# Mutating a nanobody against a Dabb family protein

The target is a Dabb family protein from Segeticoccus rhizosphaerae.

Target sequence: MTIRHIVLFRLREGVSHDDPRVAEAVAGSAGLRTTVPGGEDWRIGADTSGREVSADFGGVGDFETPAVLRAFLTHPDHVAAADRWTRIAVWTVCDLEIPSR

Starting nanobody, numbered sequentially: QVQLVESGGGLVQAGGSLRLSCAASGYTSGIAFIGWYRQAPGKERELVAGIITDDGKTYYADSVKGRFTISRDNAKNTVYLQMNSLKPEDTAVYYCAALDDRDLLGPYWGQGTQVTVSS

Predicted complex (target, then binder):
């Protein structure tokens, strides 16, 4: 079953959007779609709406199976990317089952 | 909470060998990934070697292939890094990293162990 993996990031207090660590975290996550097999659909970007309930950044990707998602999450490049985010943000994850094609 | 205890770092002459170990404890359902990253002064932390525990797949940085070997003792949840033919460029703080299998959130890190390779 295809899994839609969704992540919302909120920057910690004192971390501005101009902090170089933010750019590094975004770039590292964005690069995962080219370095991690099975993660080619992964995308990440900044919030554009600025609503009170908005996160600061969001990522989404469709993974062919739960096993493919697990391989993405455990890949050492993902480990490094998640570490960068942990230092500057908190995040929430939602993994949806969506229809296979 | 997951705790990682590193050992085996030190000072060694170029061409020498060191063996690092990292013992993991405090996990509730197992370790999904365990491995080594290093950070030299003024550089970003980079992958050295790692193991996916599901199938034993290993990863190595290109700079260490053929010289470093990662291995794991599942009974002890300990990972080893055998470092042979050490070069001054291998000088760095080596950190053990692990993912708890239950949550797969960001990694837990050890305190780091210094490896210094003199020419």
């Amino acid at each position: 079953m295809t899994i839609r993996h969704i992540v919302l990031f909120r920057l910690r207090e004192g971390v501005s959007h101009d902090d170089p660590r933010v750019a590094e975290a975004v770039a590292g996550s964005a690069g995962l779609r080219t370095t991690v097999p099975g993660g080619e659909d992964w995308r990440i970007g900044a919030d554009t709406s600025g609503r009170e309930v908005s996160a600061d950044f969001g990522g989404v990707g469709d993974f062919e199976t739960p096993a493919v998602l697990r391989a993405f999450l455990t890949h050492p490049d993902h480990v490094a990317a998640a570490d960068r985010w942990t230092r500057i943000a908190v995040w929430t994850v939602c993994d949806l089952e969506i229809p296979s094609r | 909470q997951v705790q990682l205890v590193e050992s085996g770092g030190g000072l060694v002459q170029a061409g020498g060998s060191l063996r690092l170990s990292c013992a993991a404890s405090g996990y509730t359902s197992g370790i999904a990934f365990i491995g080594w990253y290093r950070q030299a002064p003024g550089k970003e932390r980079e992958l050295v070697a790692g193991i996916i525990t599901d199938d034993g797949k290993t990863y190595y940085a290109d700079s260490v292939k053929g010289r470093f070997t990662i291995s794991r003792d599942n009974a002890k949840n300990t990972v080893y890094l055998q470092m042979n033919s050490l070069k001054p460029e291998d000088t760095a703080v080596y950190y053990c990293a692990a993912l708890d299998d239950r949550d797969l959130l960001g990694p837990y890190w050890g305190q780091g162990t210094q490896v210094t390779v003199s020419s």

All structures and binding effects here are computed predictions, not measurements.

## Step 1: D54Y

What does D54Y do in the nanobody's CDR2?

Result: It is predicted to weaken binding greatly relative to the starting design, our initial reference, and leaves no reliable pose. D54 forms a salt bridge with target R70, which neutral tyrosine cannot replace.

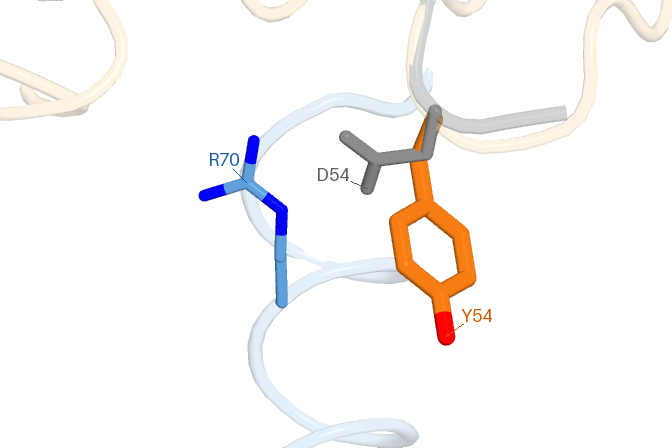
D54Y overlaid on the reference pose near R70, with the old side chain gray, the new orange and target residues blue. Throughout, dashed lines are the polar contacts of just the one model drawn; the discussion ignores those that don't recur across predictions.

## Step 2: D101Y and P107N

How do D101Y and P107N in CDR3 fare?

Result: Predicted binding weakens sharply, and the pose is uncertain. Removing D101's salt bridge to target R70 could matter, as could replacing the rigid proline against target V79 and D83.

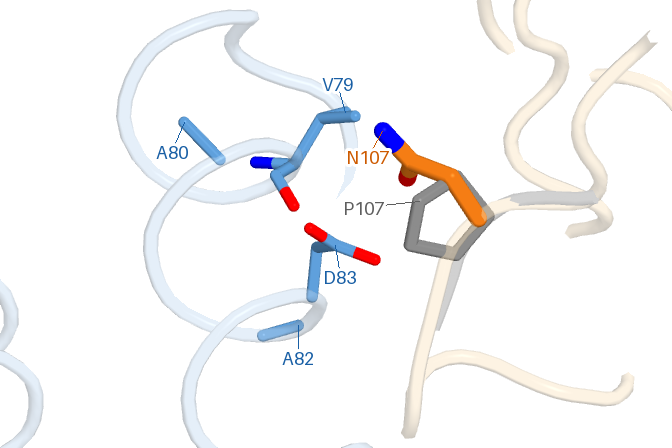
P107N overlaid on the reference pose near V79, A80, A82 and D83.

## Step 3: F33L, L99I and L105F

What follows from the hydrophobic swaps F33L, L99I and L105F?

Result: Together they are predicted to weaken binding severely, with no dependable pose. In the reference, CDR1's F33 rests on target P76 and V79, and CDR3's L99 on target T74, while L105 only grazes target W91. Reshaping these side chains may spoil the fit.

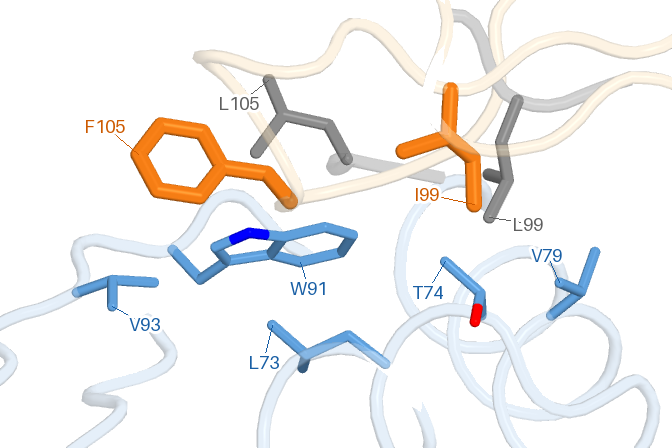
L99I and L105F with L73, T74, V79, W91 and V93.

## Step 4: Y59S, L99F and G106H

How does the nanobody respond to Y59S, L99F and G106H?

Result: Much weaker binding is predicted, without a trustworthy pose. Serine removes the CDR2 ring lying against target H75 and P76. The other mutations add bulk, at 99 beside target T74 and at 106, where glycine skims target A82, T86 and W91.

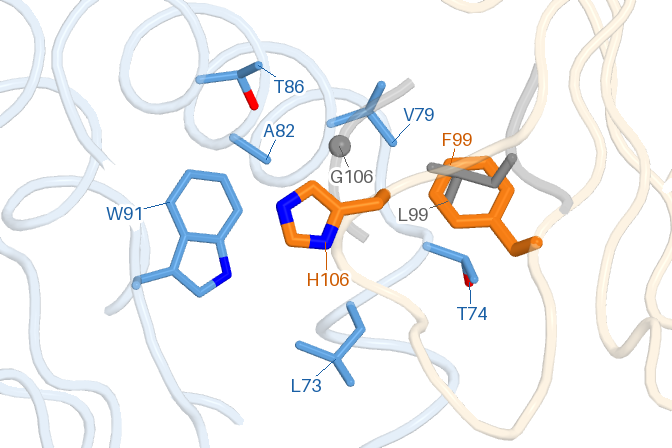
L99F and G106H with T74, V79, A82, T86 and W91.

## Step 5: D54R, Y59F and P107I

What is the effect of D54R, Y59F and P107I?

Result: The trio is predicted to weaken binding greatly and gives no credible pose. R54 may repel target R70, aspartate's former partner. However, Y59 also loses its hydroxyl and P107 its ring, so the cause is unresolved.

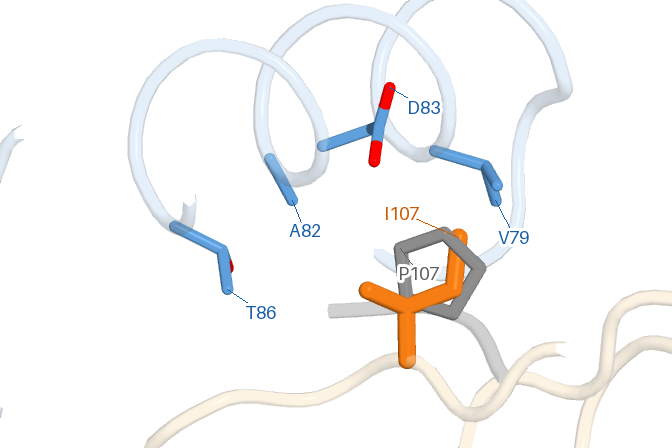
P107I with V79, A82, D83 and T86.

## Step 6: A32F and Y59F

What happens with phenylalanines introduced by A32F and Y59F?

Result: Predicted binding weakens drastically, with the pose in doubt. CDR1's A32 just brushes target R70 and T74, and a ring may not fit there. Y59F, beside target H75 and P76, could also contribute.

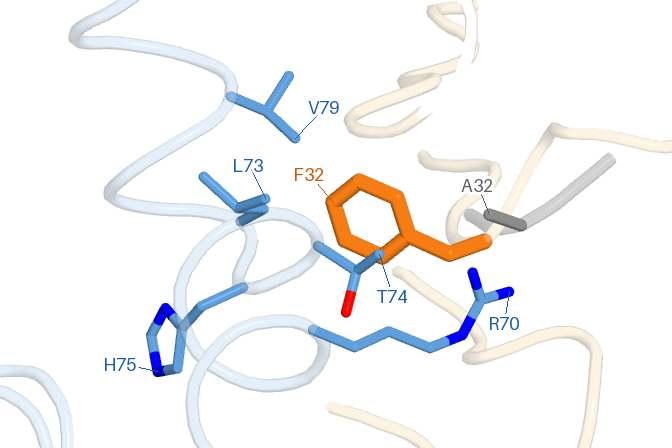
A32F overlaid on the reference pose near R70, L73 and T74.

## Step 7: D101T and L104I

How do D101T and L104I affect CDR3?

Result: They are predicted to weaken binding heavily, and no convincing pose emerges. Threonine lacks the charge to pair with target R70, while isoleucine changes the shape that meets target L73 and T74.

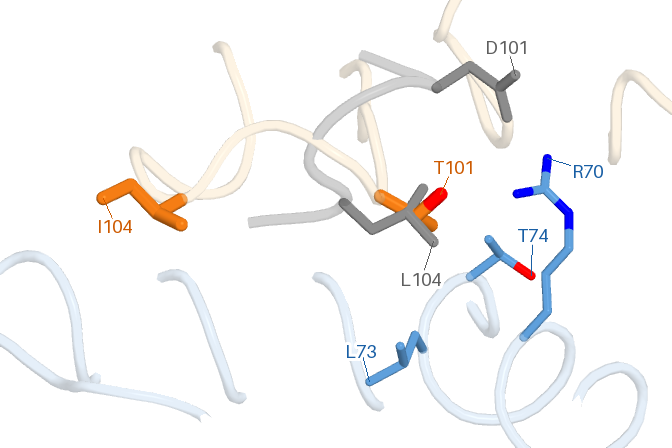
D101T and L104I overlaid on the reference pose near R70, L73 and T74.

## Step 8: F33M, L99I and D101A

What comes of combining F33M, L99I and D101A?

Result: A large weakening of binding is predicted, with no reliable placement. The nanobody gives up its aromatic ring against target P76 and V79 and a salt bridge to target R70, and alters its contact with target T74. Any of these might contribute.

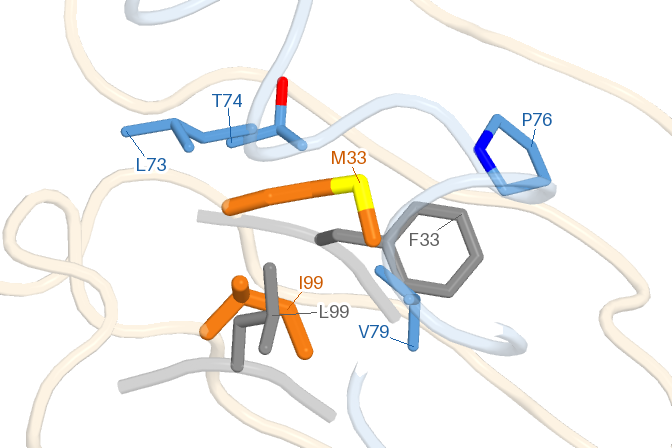
L99I and F33M with L73, T74, P76 and V79.

## Step 9: D54I and P107K

What do D54I and P107K do?

Result: The pair is predicted to weaken binding greatly, leaving the pose unsettled. Isoleucine cannot form a salt bridge with target R70. Lysine could in principle pair with target D83, but evidently offers no rescue.

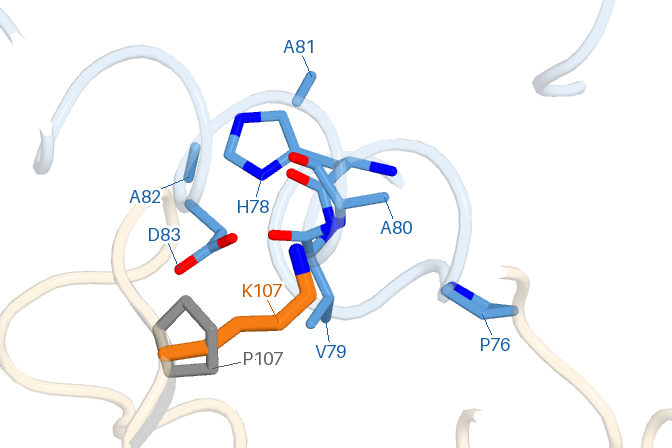
P107K overlaid on the reference pose near V79, A82 and D83.

## Step 10: L99I

How does L99I behave alone?

Result: It is predicted to strengthen binding and becomes the reference. Position 99 shifts its contact from target T74 to V79, a plausible hydrophobic match. Nanobody P107 and L104 gain packing on target A82 and R70 respectively, while D54 loses its packing on R70. The losses in steps 3 and 8 therefore probably involve the accompanying mutations.

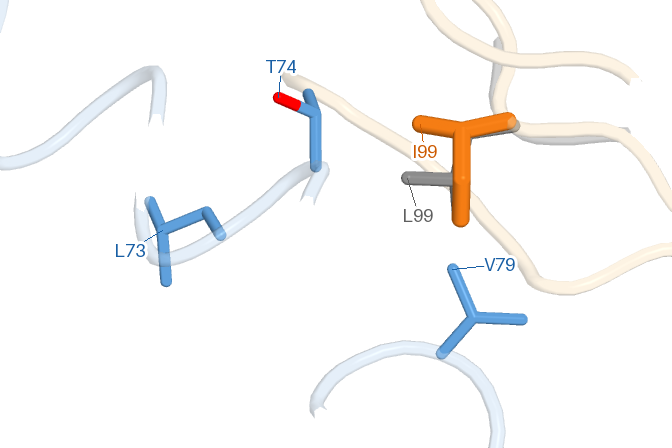
L99I with L73, T74 and V79.

## Step 11: I52T, L105W and G106R

What changes with I52T in CDR2 and L105W and G106R in CDR3?

Result: Stronger binding is predicted, and all three enter the reference. Where leucine made no lasting contact, W105 hydrogen-bonds to target H5 and nestles against target V7, F9, W42, L73, H78, A82, W91 and V93. This largely hydrophobic pocket suits a big ring with a hydrogen-bond donor.

R106 adds packing on target W91, though near the like charge of target R12, and T52 keeps isoleucine's contact with target T74. Tryptophan seems the likeliest contributor, but is not tested alone.

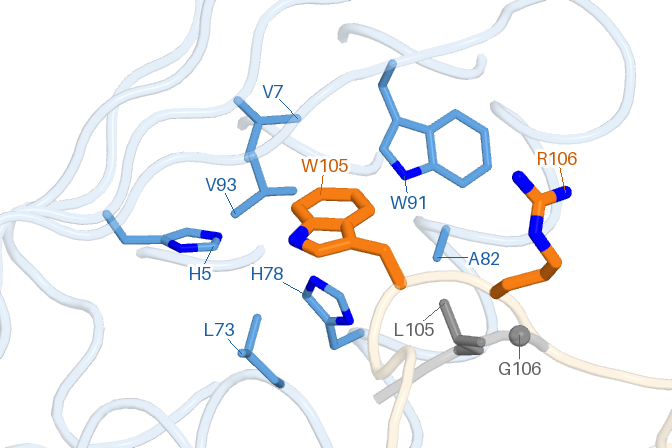
L105W and G106R with H5, V7, L73, H78, A82, W91 and V93, the old binder overlaid on the new pose.

## Step 12: F33I, D101V and R106H

How do F33I, D101V and R106H compare with the reference?

Result: They are predicted to weaken binding severely, with no dependable pose. Histidine might ease repulsion from target R12, but changes the side chain against target W91. The ring on target P76 and V79 and a salt bridge to target R70 also go.

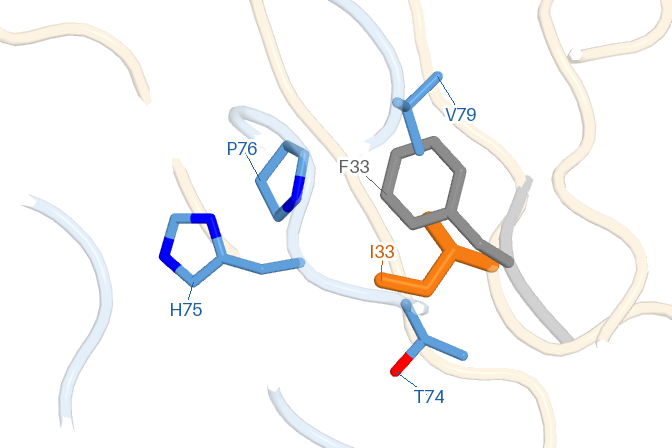
F33I overlaid on the reference pose near T74, P76 and V79.

## Step 13: D54I, D101I and W105Q

What is the outcome of D54I, D101I and W105Q?

Result: Predicted binding becomes far weaker and the pose uncertain. Both acids facing target R70 disappear. Glutamine can hydrogen-bond, but probably fills the pocket by target H5 less well than tryptophan.

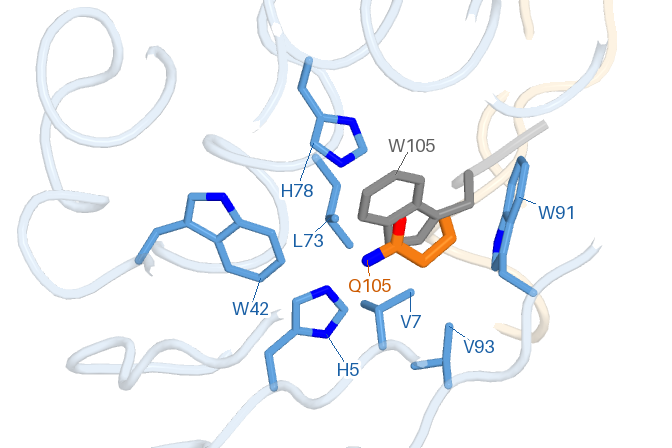
W105Q with H5, V7, W42, L73, H78 and W91.

## Step 14: I99L and R102E

What happens when I99L restores leucine alongside R102E in CDR3?

Result: The pair is predicted to strengthen binding greatly and is carried into the reference. L99 now touches both target T74 and V79. Nanobody D103 gains a hydrogen bond and packing with target W91, and W105 reaches target W85.

Neither arginine nor glutamate at 102 makes a persistent contact, so contacts do not explain its role. The charge reversal may reposition the loop or suit the target's nearby arginines, but the two mutations' effects cannot be separated.

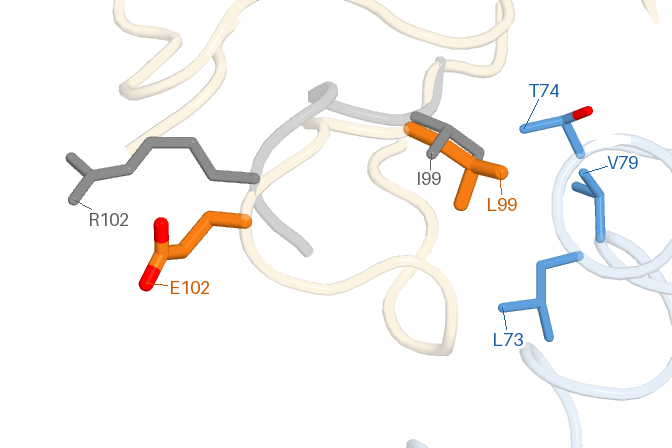
I99L and R102E with L73, T74 and V79.

## Step 15: F33L

What does F33L do by itself?

Result: This mutation is predicted to weaken binding. Phenylalanine lies against target P76 and V79, whereas leucine only grazes target T74 and V79. Nanobody T52 also loses contact with T74. The broad, flat ring apparently covers this surface better.

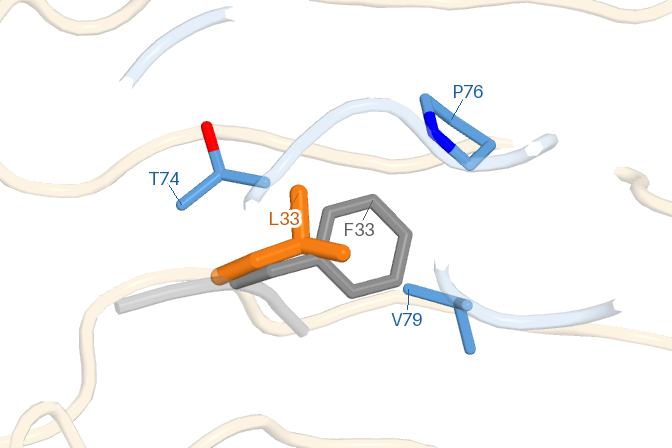
F33L with T74, P76 and V79.

## Step 16: F33N and L104I

How do F33N and L104I fare together?

Result: Much weaker binding is predicted. N33 trades the ring's packing for a hydrogen bond to the backbone of target T74, and I104 adds contact with target R70. These gains apparently cannot offset the losses, which include nanobody E44's salt bridge to target R84 and D103's hydrogen bond to target W91.

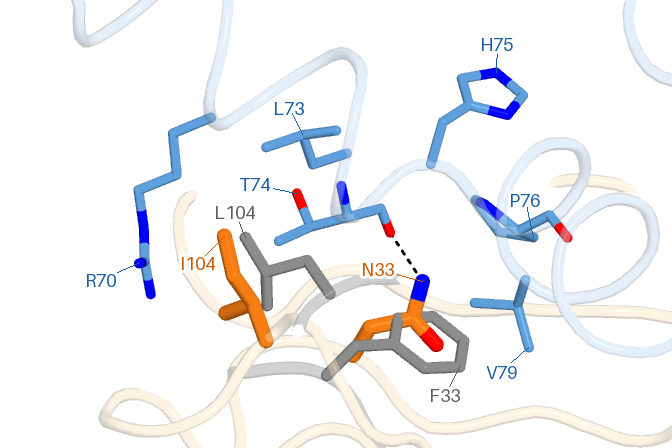
L104I and F33N with R70, L73, T74, P76 and V79.

## Step 17: L104I

What is the effect of L104I alone?

Result: It is predicted to weaken binding greatly. Isoleucine still meets target L73 and T74, but nanobody D103 loses its hold on target W91, and W105 its hydrogen bond to target H5. Branching next to the backbone may displace these neighbours, which could also contribute in step 16.

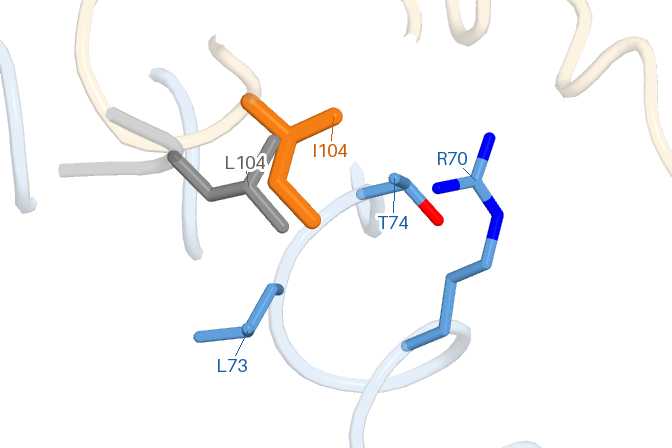
L104I with R70, L73 and T74.

## Step 18: Y59R, L99F and R106Y

What follows from Y59R, L99F and R106Y?

Result: Predicted binding weakens sharply, with no trustworthy pose, so the reference stays. Arginine replaces the ring against target H75 and P76, phenylalanine may crowd target T74 and V79, and tyrosine alters the contact with target W91. None can be singled out.

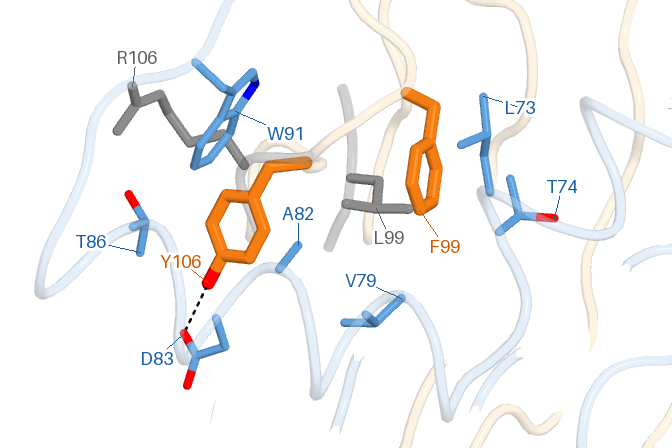
R106Y and L99F with T74, V79, A82, D83 and W91.

## What this target wants from a binder

The best design comes from step 14 and carries I52T, R102E, L105W and G106R. It has a confidently modelled interface and is predicted to bind far more strongly than the start.

Final sequence: QVQLVESGGGLVQAGGSLRLSCAASGYTSGIAFIGWYRQAPGKERELVAGITTDDGKTYYADSVKGRFTISRDNAKNTVYLQMNSLKPEDTAVYYCAALDDEDLWRPYWGQGTQVTVSS

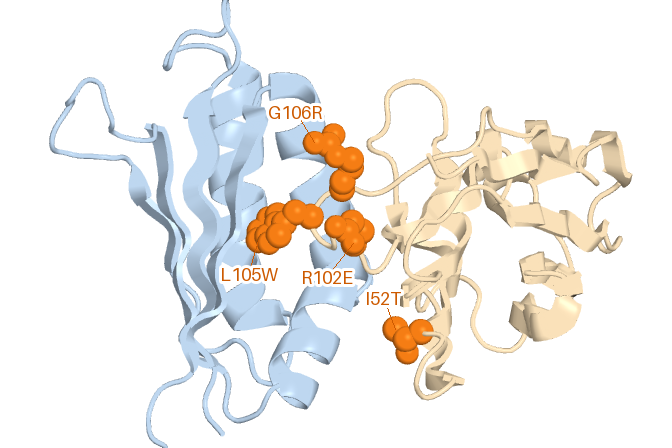
The final complex, with the target pale blue, the binder pale orange and side chains differing from the start as orange spheres.

The predictions favor a CDR3 with tryptophan at 105 in the pocket by target H5, leucine at 104 against target L73 and T74, and D103 hydrogen-bonded to target W91. Position 99 suits an aliphatic side chain, with leucine accompanying E102 in the best design.

They also favor rings at nanobody 33 and 59 around target P76, proline at 107 against target V79 to D83, and acids at 54 and 101 facing target R70. In the framework, Y37 and W109 hydrogen-bond to the target's P76 backbone and D83 respectively, and E44 pairs with target R84.

The clearest mutations to avoid, each predicted to weaken binding on its own, are D54Y, F33L and L104I. Replacing Y59, D101 or P107 also looks risky, though that evidence comes only from combined mutations.